Biochemist: Which surface does this nanobody cover on its target, an HTH arsR-type domain-containing protein? The target sequence, possibly just one domain, is: MDQKAVMIQEISSFFKVLGDKTRLSLLFLLEEESRNVSELAQALGMEQSAVSHQLKVLKDAKIVKSNRQGKSNYYSLDDGHIFTLLKQVRDHIQEDA

The starting nanobody is: QVQLQESGGGLVQAGGSLRLSCAASGRTSSLIAMGWFRQAPGKEREFVTAINLDFDSANYADSVKGRFTISRDNAKNTAYLQMNSLKPEDTAVYYCAGRDLFKRRRGGAYDYWGQGTQVTVSS

Computed backbone of the complex, before any changes:
């Protein structure tokens, strides 16, 4: 498989992870500040186990990261590239709004 | 841009039941979650429950798990709170709240609030 075909497959897989309304909702909450599972679950009206599962999908895809603070894991966007991507997409969607 | 109106509050004896309703109007397509908070006299407003409008999931405060059930009717843009096995400590003003998909809120706060409905549980 040539390098261009591998890159296209990887980009496609990345966007499939992002192309979920629940996962995007989590990312928008994390854009402002790091949060733990309980806070995210309350903000979205979801069971904590459902939020944890979605965060694991995002973490495995290197879209979010976790950091332990006391007894809780706090989540945030993995790096500045993820933040920039979300901002650009949101700006584009809101261009005519 | 979203208006919320609660109904169904009142006086009930301990062990009794009440059903609260919250009707949403306006630009409701922007809502991701609807929920209920409550505030007893002299106390801070506390989270009770919320339901996600796009996912089959709900979140409950520990103090109400097993006694309260949140549900929704998407056709009417209405959320319901069924309150069973009520206790005097459930006495409070209950506020319907809504979370907007696109608004930013520090601390994960909800964006839209109703005027509140009084629930009083007598012993």
């Amino acid at each position: 498989m040539d390098q261009k075909a591998v890159m296209i497959q990887e980009i496609s897989s990345f966007f499939k992870v992002l192309g979920d309304k629940t996962r995007l909702s989590l990312l928008f909450l994390l854009e402002e500040e790091s949060r733990n599972v309980s806070e995210l679950a309350q903000a979205l009206g979801m069971e904590q186990s459902a939020v944890s599962h979605q965060l694991k999908v995002l973490k495995d895809a290197k879209i979010v990261k976790s950091n332990r603070q006391g007894k809780s894991n706090y989540y945030s966007l993995d790096d500045g590239h993820i933040f920039t991507l979300l901002k650009q997409v949101r700006d584009h969607i809101q261009e005519d709004a | 841009q979203v208006q919320l109106q609660e109904s169904g509050g009142g006086l009930v004896q301990a062990g009794g039941s009440l059903r609260l309703s919250c009707a949403a109007s306006g630009r409701t397509s922007s809502l991701i979650a609807m929920g209920w908070f409550r505030q007893a006299p002299g106390k801070e407003r506390e989270f009770v429950t919320a339901i996600n409008l796009d996912f089959d999931s709900a979140n409950y405060a520990d103090s109400v798990k097993g006694r309260f059930t949140i549900s929704r009717d998407n056709a009417k843009n209405t959320a319901y709170l069924q309150m069973n096995s009520l206790k005097p400590e459930d006495t409070a003003v209950y506020y319907c709240a809504g979370r907007d998909l696109f608004k930013r809120r520090r601390g994960g706060a909800y964006d839209y609030w109703g005027q509140g409905t009084q629930v009083t549980v007598s012993s």

Structural biologist: It covers a patch of helices and loops, including target residues K21, L29, E32 and Q42 to M46, mostly with CDR2 and CDR3. Numbering is sequential along each chain, not an antibody scheme. All structures and outcomes here are computed, and none is confirmed by experiment. Each design is compared with the best so far, the reference. Replacements are always in the nanobody, and the residues they contact are the target's.

Biochemist: In CDR3, L101 only grazes target S25 and F28. What does L101M do?

Structural biologist: The ranking is essentially unchanged, so the reference stays. Methionine rests against K21, apparently an even trade between similarly sized hydrophobic side chains.

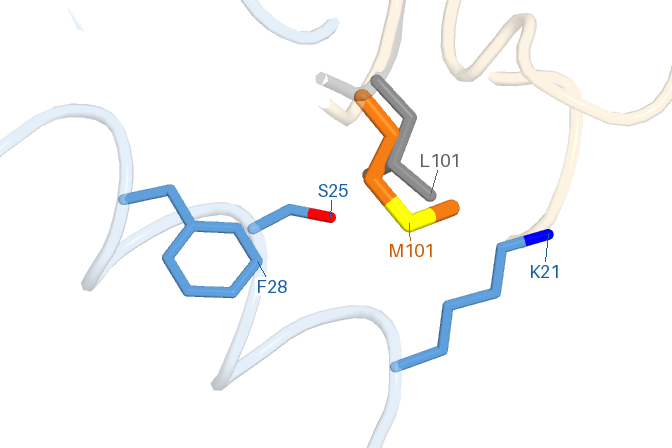
L101M near target K21, S25 and F28, with the old side chain gray, the new one orange and target residues blue. Only one of the repeated predictions is pictured each time, with dashes for its possible hydrogen bonds; a bond that most other predictions lack is treated as absent in the text.

Biochemist: N52 in CDR2 hydrogen-bonds to the backbone of target L44 and G45 and packs against G45 and M46. What about N52Q?

Structural biologist: It ranks far lower, and no reliable pose emerges. Glutamine keeps the amide but adds a methylene, which probably overshoots a closely fitted backbone site.

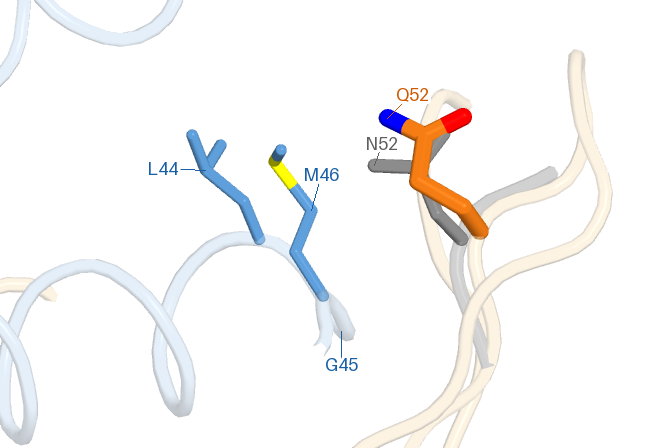
N52Q with target L44, G45 and M46.

Biochemist: Its neighbor I51 hardly reaches target G45. How does I51L fare?

Structural biologist: It is predicted to impair binding. Leucine only brushes L44 and G45, while the nanobody's R99 leaves A43 and its I32 meets K21. The effect may be indirect, but the contacts don't explain it.

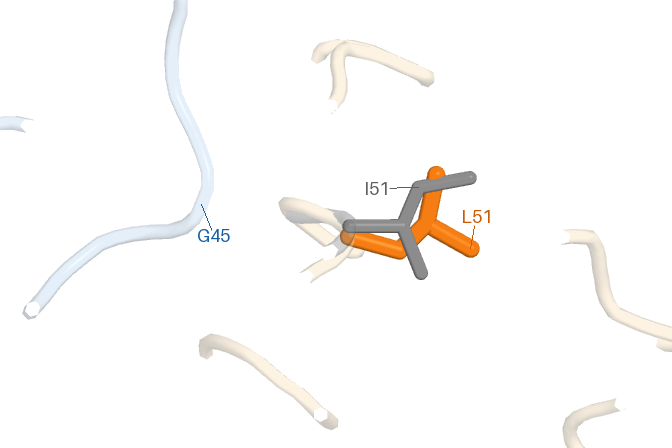
I51L beside target G45.

Biochemist: Suppose I51S comes with G108N, where the CDR3 glycine just skims target R35?

Structural biologist: That design ranks higher and becomes the reference. S51 remains marginal, but N108 hydrogen-bonds to R35 and packs against E39, and the nanobody's R105 gains a salt bridge to E31. An amide plausibly suits that charged patch, though neither replacement can take sole credit.

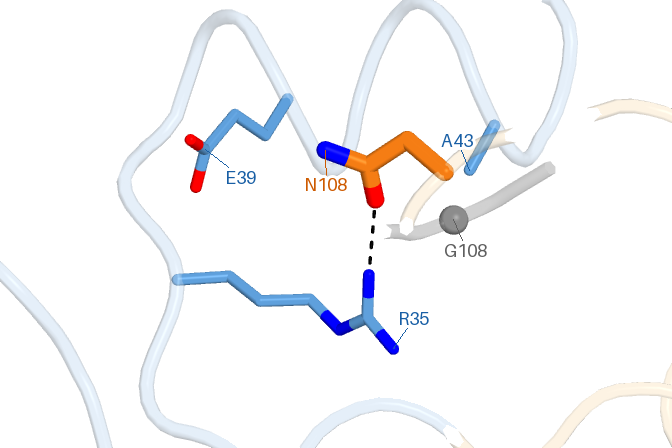
G108N with target R35, E39 and A43.

Biochemist: Y110 in CDR3 hydrogen-bonds to the target's Q42 backbone and lies against A43, while S51 grazes L44 and G45. What comes of S51F with Y110E?

Structural biologist: The pair is predicted to destabilize the complex. F51 stays peripheral, and E110 finds no lasting partner. Losing the tyrosine's reach and packing is a likely cause, although phenylalanine could contribute.

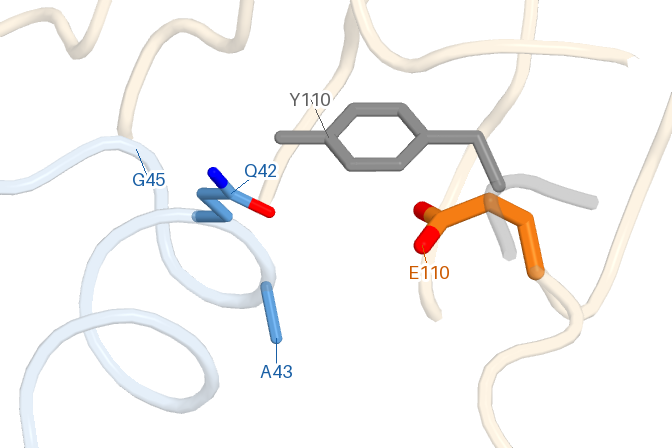
Y110E with target Q42, A43 and G45.

Biochemist: G107 in CDR3 uses its backbone to hydrogen-bond with target E33 and R35. What happens with G107P?

Structural biologist: It ranks lower. Proline packs against R35 without those bonds, and the nanobody's R105 loses its salt bridge to E31. The rigid ring may force the loop into a less suitable shape.

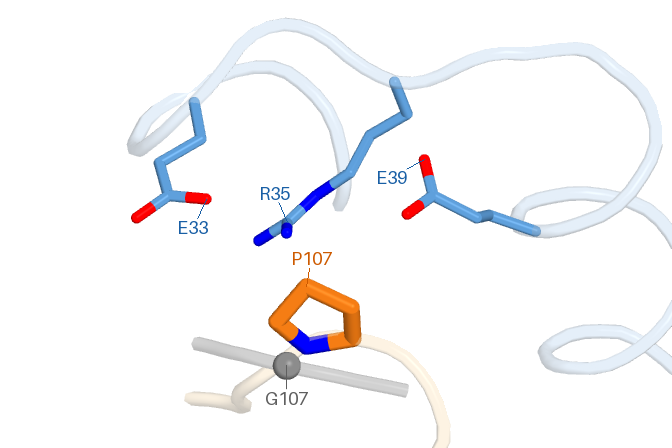
G107P with target E33, R35 and E39.

Biochemist: S57 in CDR2 touches target M46 and bonds to the E47 backbone. R105 in CDR3 forms salt bridges with E31 and E32, close to the like-charged R90. And S57Y with R105E?

Structural biologist: Together they are predicted to impair binding. Y57 keeps the M46 contact but not the hydrogen bond, and E105 scarcely meets E32 and R35. A carboxylate probably sits poorly beside two glutamates, but the tyrosine may share the blame.

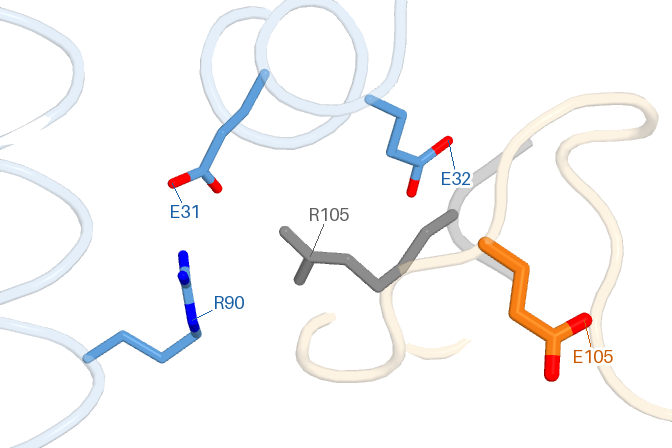
R105E with target E31, E32 and R90.

Biochemist: Then take R105K with Y110M, again replacing the arginine at target E31 and E32 and the tyrosine at Q42 and A43.

Structural biologist: This also ranks below the reference. Lysine keeps the charge yet loses the salt bridges, and methionine covers A43 without bonding to Q42. Charge and hydrophobic bulk alone may not substitute for the guanidinium and hydroxyl groups.

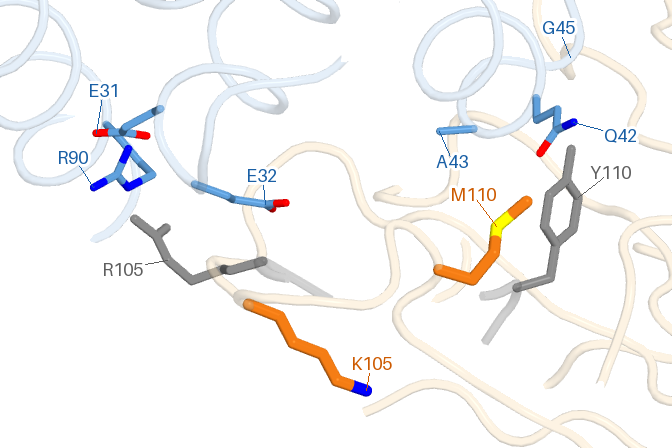
R105K and Y110M with target E31, E32, Q42, A43, G45 and R90.

Biochemist: What about S57H with N108H? The serine contacts target M46 and E47, and the asparagine R35 and E39.

Structural biologist: The prediction is a less stable complex. H57 retains only the M46 packing, and H108 makes no steady contact. The rings may fit less well than small polar groups, at either position or both.

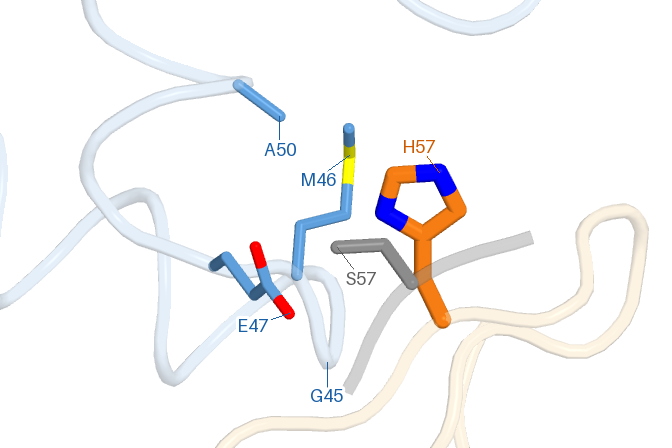
S57H with target G45, M46, E47 and A50.

Biochemist: R99 in CDR3 packs against target A43, near the positively charged R35. How does R99L do?

Structural biologist: It is predicted to improve binding, and this design is the new reference. Leucine packs against L29, while the nanobody's S57 and A58 form hydrogen bonds to the G45 backbone. Relief of charge repulsion and a good hydrophobic fit probably both help.

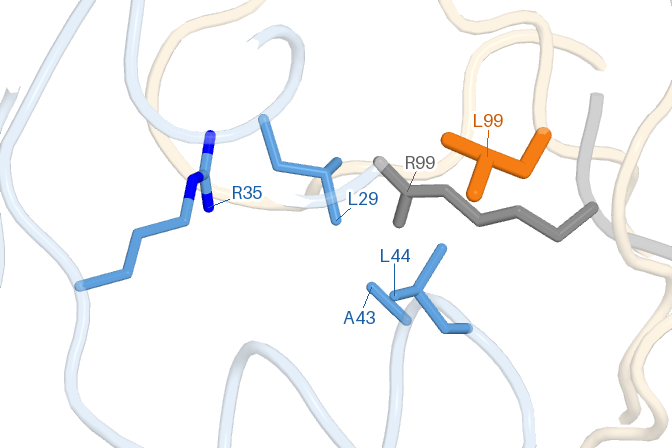
R99L with target L29, R35, A43 and L44.

Biochemist: A33 in CDR1 rests on target L44, and F102 in CDR3 on F28 and R90. What do A33S and F102W give?

Structural biologist: They rank about level with the reference and are not kept. S33 adds a hydrogen bond to the A43 backbone, and W102 moves over to Q94. Both could be neutral, or their effects could cancel.

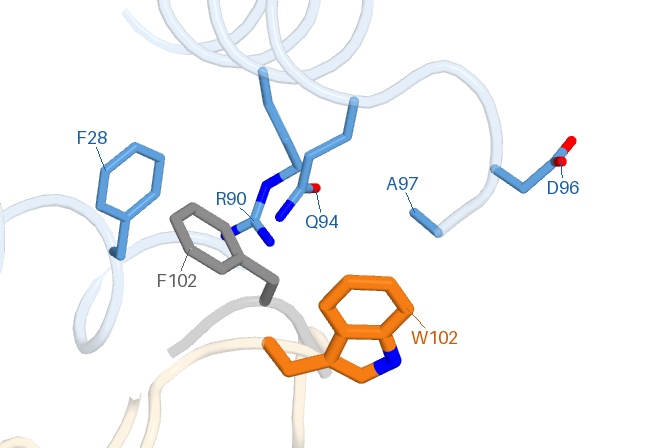
F102W with target F28, R90, Q94, D96 and A97.

Biochemist: The backbone of A58 in CDR2 pairs with that of target G45, and L99 touches L29. What about A58T with L99I?

Structural biologist: That design ranks lower. T58 preserves the backbone bond, while I99 shifts from L29 to A43. Both new side chains branch next to the backbone, and either might fit awkwardly.

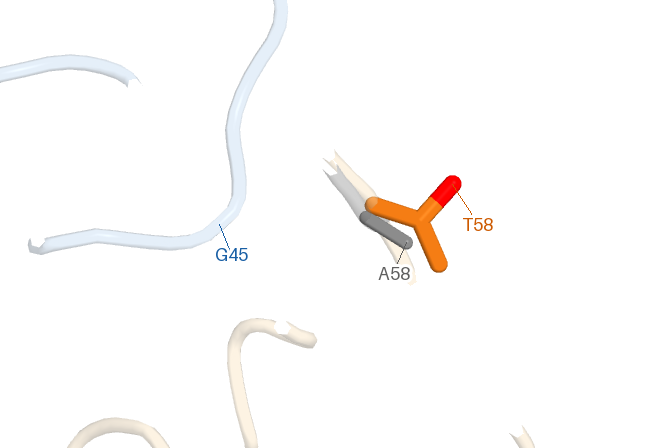
A58T beside target G45.

Biochemist: In this reference, N52 bonds to the target's L44 backbone and R105 packs against L29. What follows from N52T with R105L?

Structural biologist: Predicted binding is severely impaired, with no trustworthy pose to inspect. Given the glutamine result, I suspect the loss of asparagine's geometry, though R105L is not separated from it.

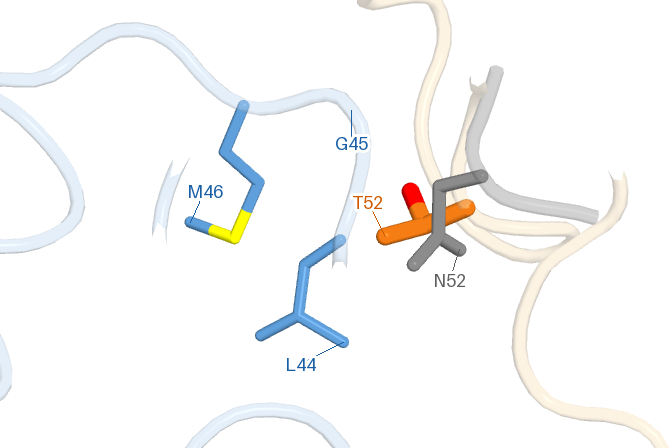
N52T with target L44, G45 and M46.

Biochemist: F55 in CDR2 barely reaches target T22, and A109 in CDR3 brushes L29, R35 and A43. And F55V with A109E?

Structural biologist: Predicted binding hardly changes, so the reference stands. V55 packs against M46, and E109 has no consistent partner. These lightly engaged positions seem fairly tolerant.

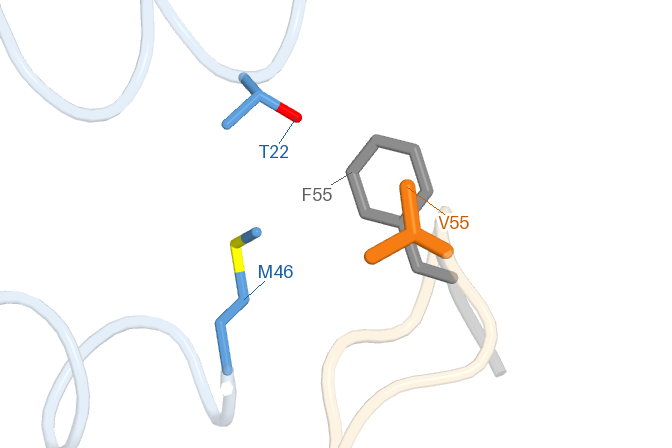
F55V with target T22 and M46.

Biochemist: R106 in CDR3 forms a salt bridge with target E32, and G107 bonds to E33 and R35. What do R106K and G107N do together?

Structural biologist: They leave the ranking much the same and are not carried forward. K106 only skims E32, and N107 has no steady contact. The contacts don't explain why those losses cost so little.

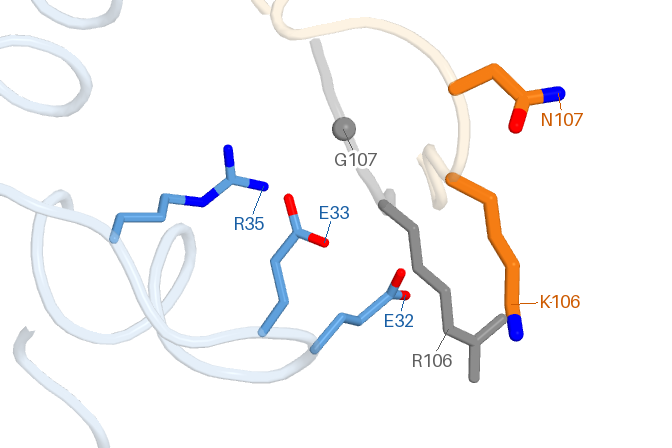
R106K and G107N with target E32, E33 and R35.

Biochemist: Consider S51I with F102W. The serine grazes target L44 and G45, and the phenylalanine lies on F28 and R90.

Structural biologist: This combination is predicted to stabilize the complex and becomes the reference. The restored I51 still hardly touches the target. W102 packs against Q94 and A97 and makes backbone hydrogen bonds with R90 and Q94, and the nanobody's L101 also bonds to R90. The larger ring may seat CDR3 along that helix, but F102W brought no gain alongside A33S, so I51 may matter too.

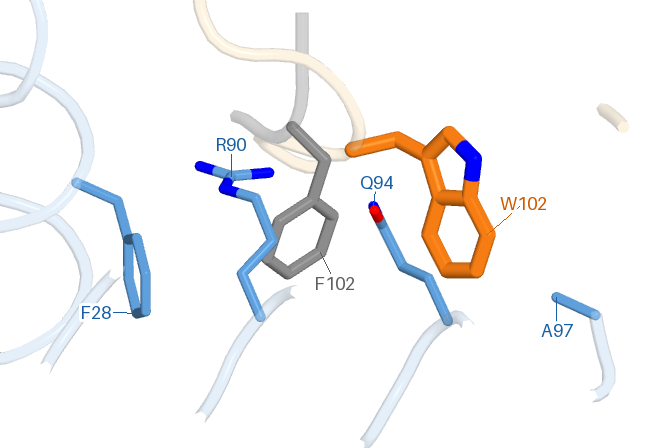
F102W with target F28, R90, Q94 and A97.

Biochemist: Now S57 bonds to the target's G45 backbone, and R106 packs against E32 and bonds to its backbone. How about S57Y with R106H?

Structural biologist: The design ranks much lower. Y57 packs against M46 and H106 against E32, but both hydrogen bonds disappear, as does the one from the nanobody's W102 to Q94. Losing polar anchors in two loops at once could account for the drop.

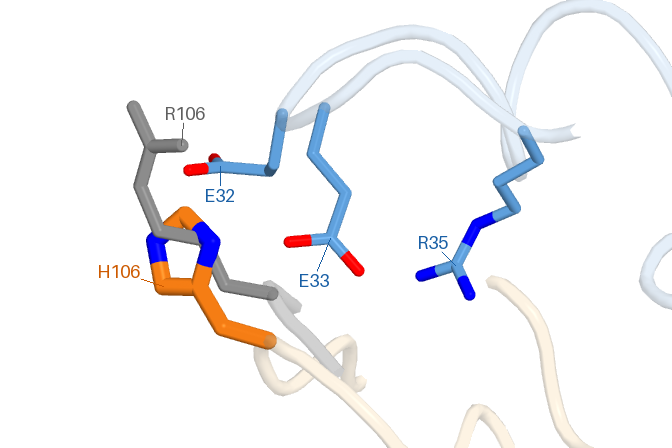
R106H with target E32, E33 and R35.

Biochemist: L99 only lightly touches target A43 and L44 in this reference. What does L99I do alone?

Structural biologist: It is predicted to destabilize the complex strongly. Isoleucine packs against L29, and the nanobody's F55 leaves M46, which hardly explains so large an effect. Perhaps its branching distorts the base of CDR3. Hydrophobicity alone seems insufficient here.

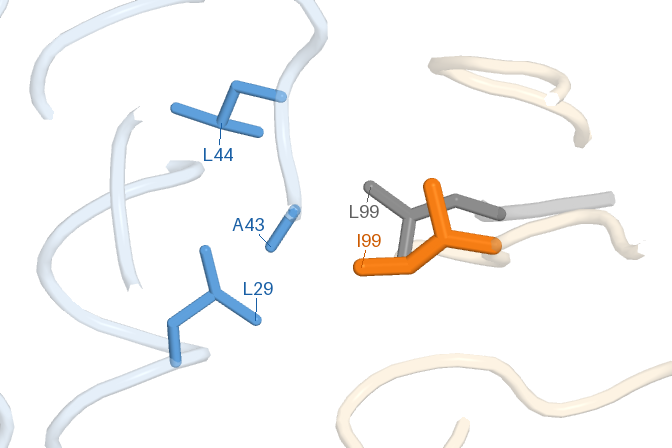
L99I with target L29, A43 and L44.

Biochemist: And R106N, replacing the arginine that lies along target E32 and bonds to its backbone?

Structural biologist: It is predicted to impair binding. N106 makes no lasting contact, and the nanobody's R104 loses its packing on E31 and E32 and its salt bridge to E32. Since lysine was tolerated alongside G107N, a long, positive side chain may be what matters.

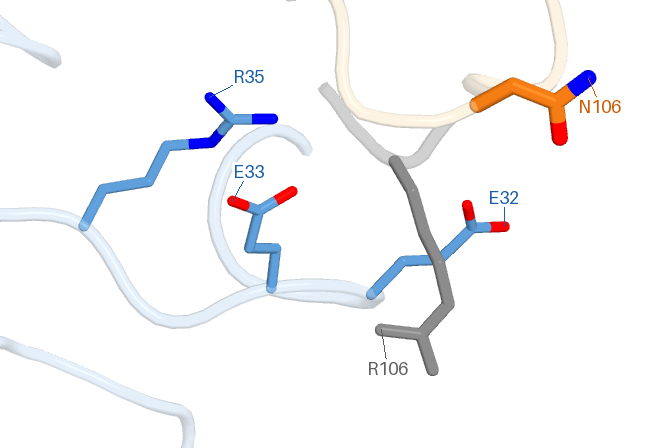
R106N with target E32, E33 and R35.

Biochemist: Which design is best overall?

Structural biologist: The one from S51I with F102W, which ranks far above the start and has a confidently predicted interface. With I51 restored, its net replacements are R99L, F102W and G108N. Its sequence is: QVQLQESGGGLVQAGGSLRLSCAASGRTSSLIAMGWFRQAPGKEREFVTAINLDFDSANYADSVKGRFTISRDNAKNTAYLQMNSLKPEDTAVYYCAGLDLWKRRRGNAYDYWGQGTQVTVSS

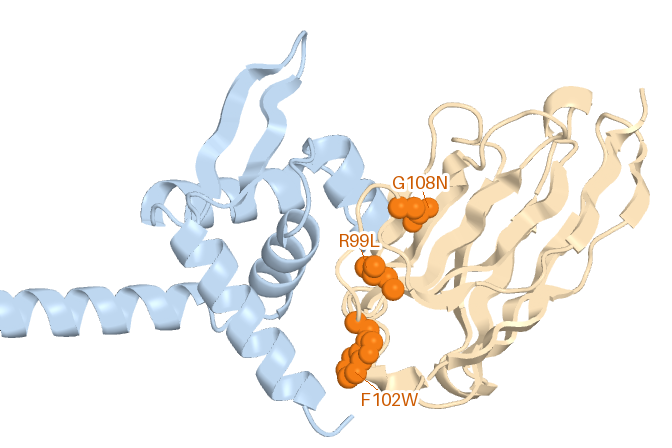
The final complex, with the target pale blue, the nanobody pale orange and side chains that differ from the start as orange spheres.

Biochemist: So what does this target want from a binder?

Structural biologist: The predictions favor a close fit to the exposed backbone from target A43 to M46. The nanobody supplies it with asparagine at 52, supported by a small serine at 57, A58, N59 and the tyrosine at 110, while its D54 pairs with target K21.

In CDR3, they favor long, positive side chains at 104 to 106, by the target's E31 and E32, and leucine specifically at 99, near L29, A43 and L44. Tryptophan at 102, against target Q94 and A97, and asparagine at 108, near R35, belong to the best design, though each arrived with a second replacement.

They argue against glutamine at 52, leucine at 51, isoleucine or arginine at 99, asparagine at 106 and proline at 107. Rings at 57 and replacements of R105 or Y110 also look unfavorable, but that evidence comes only from paired changes.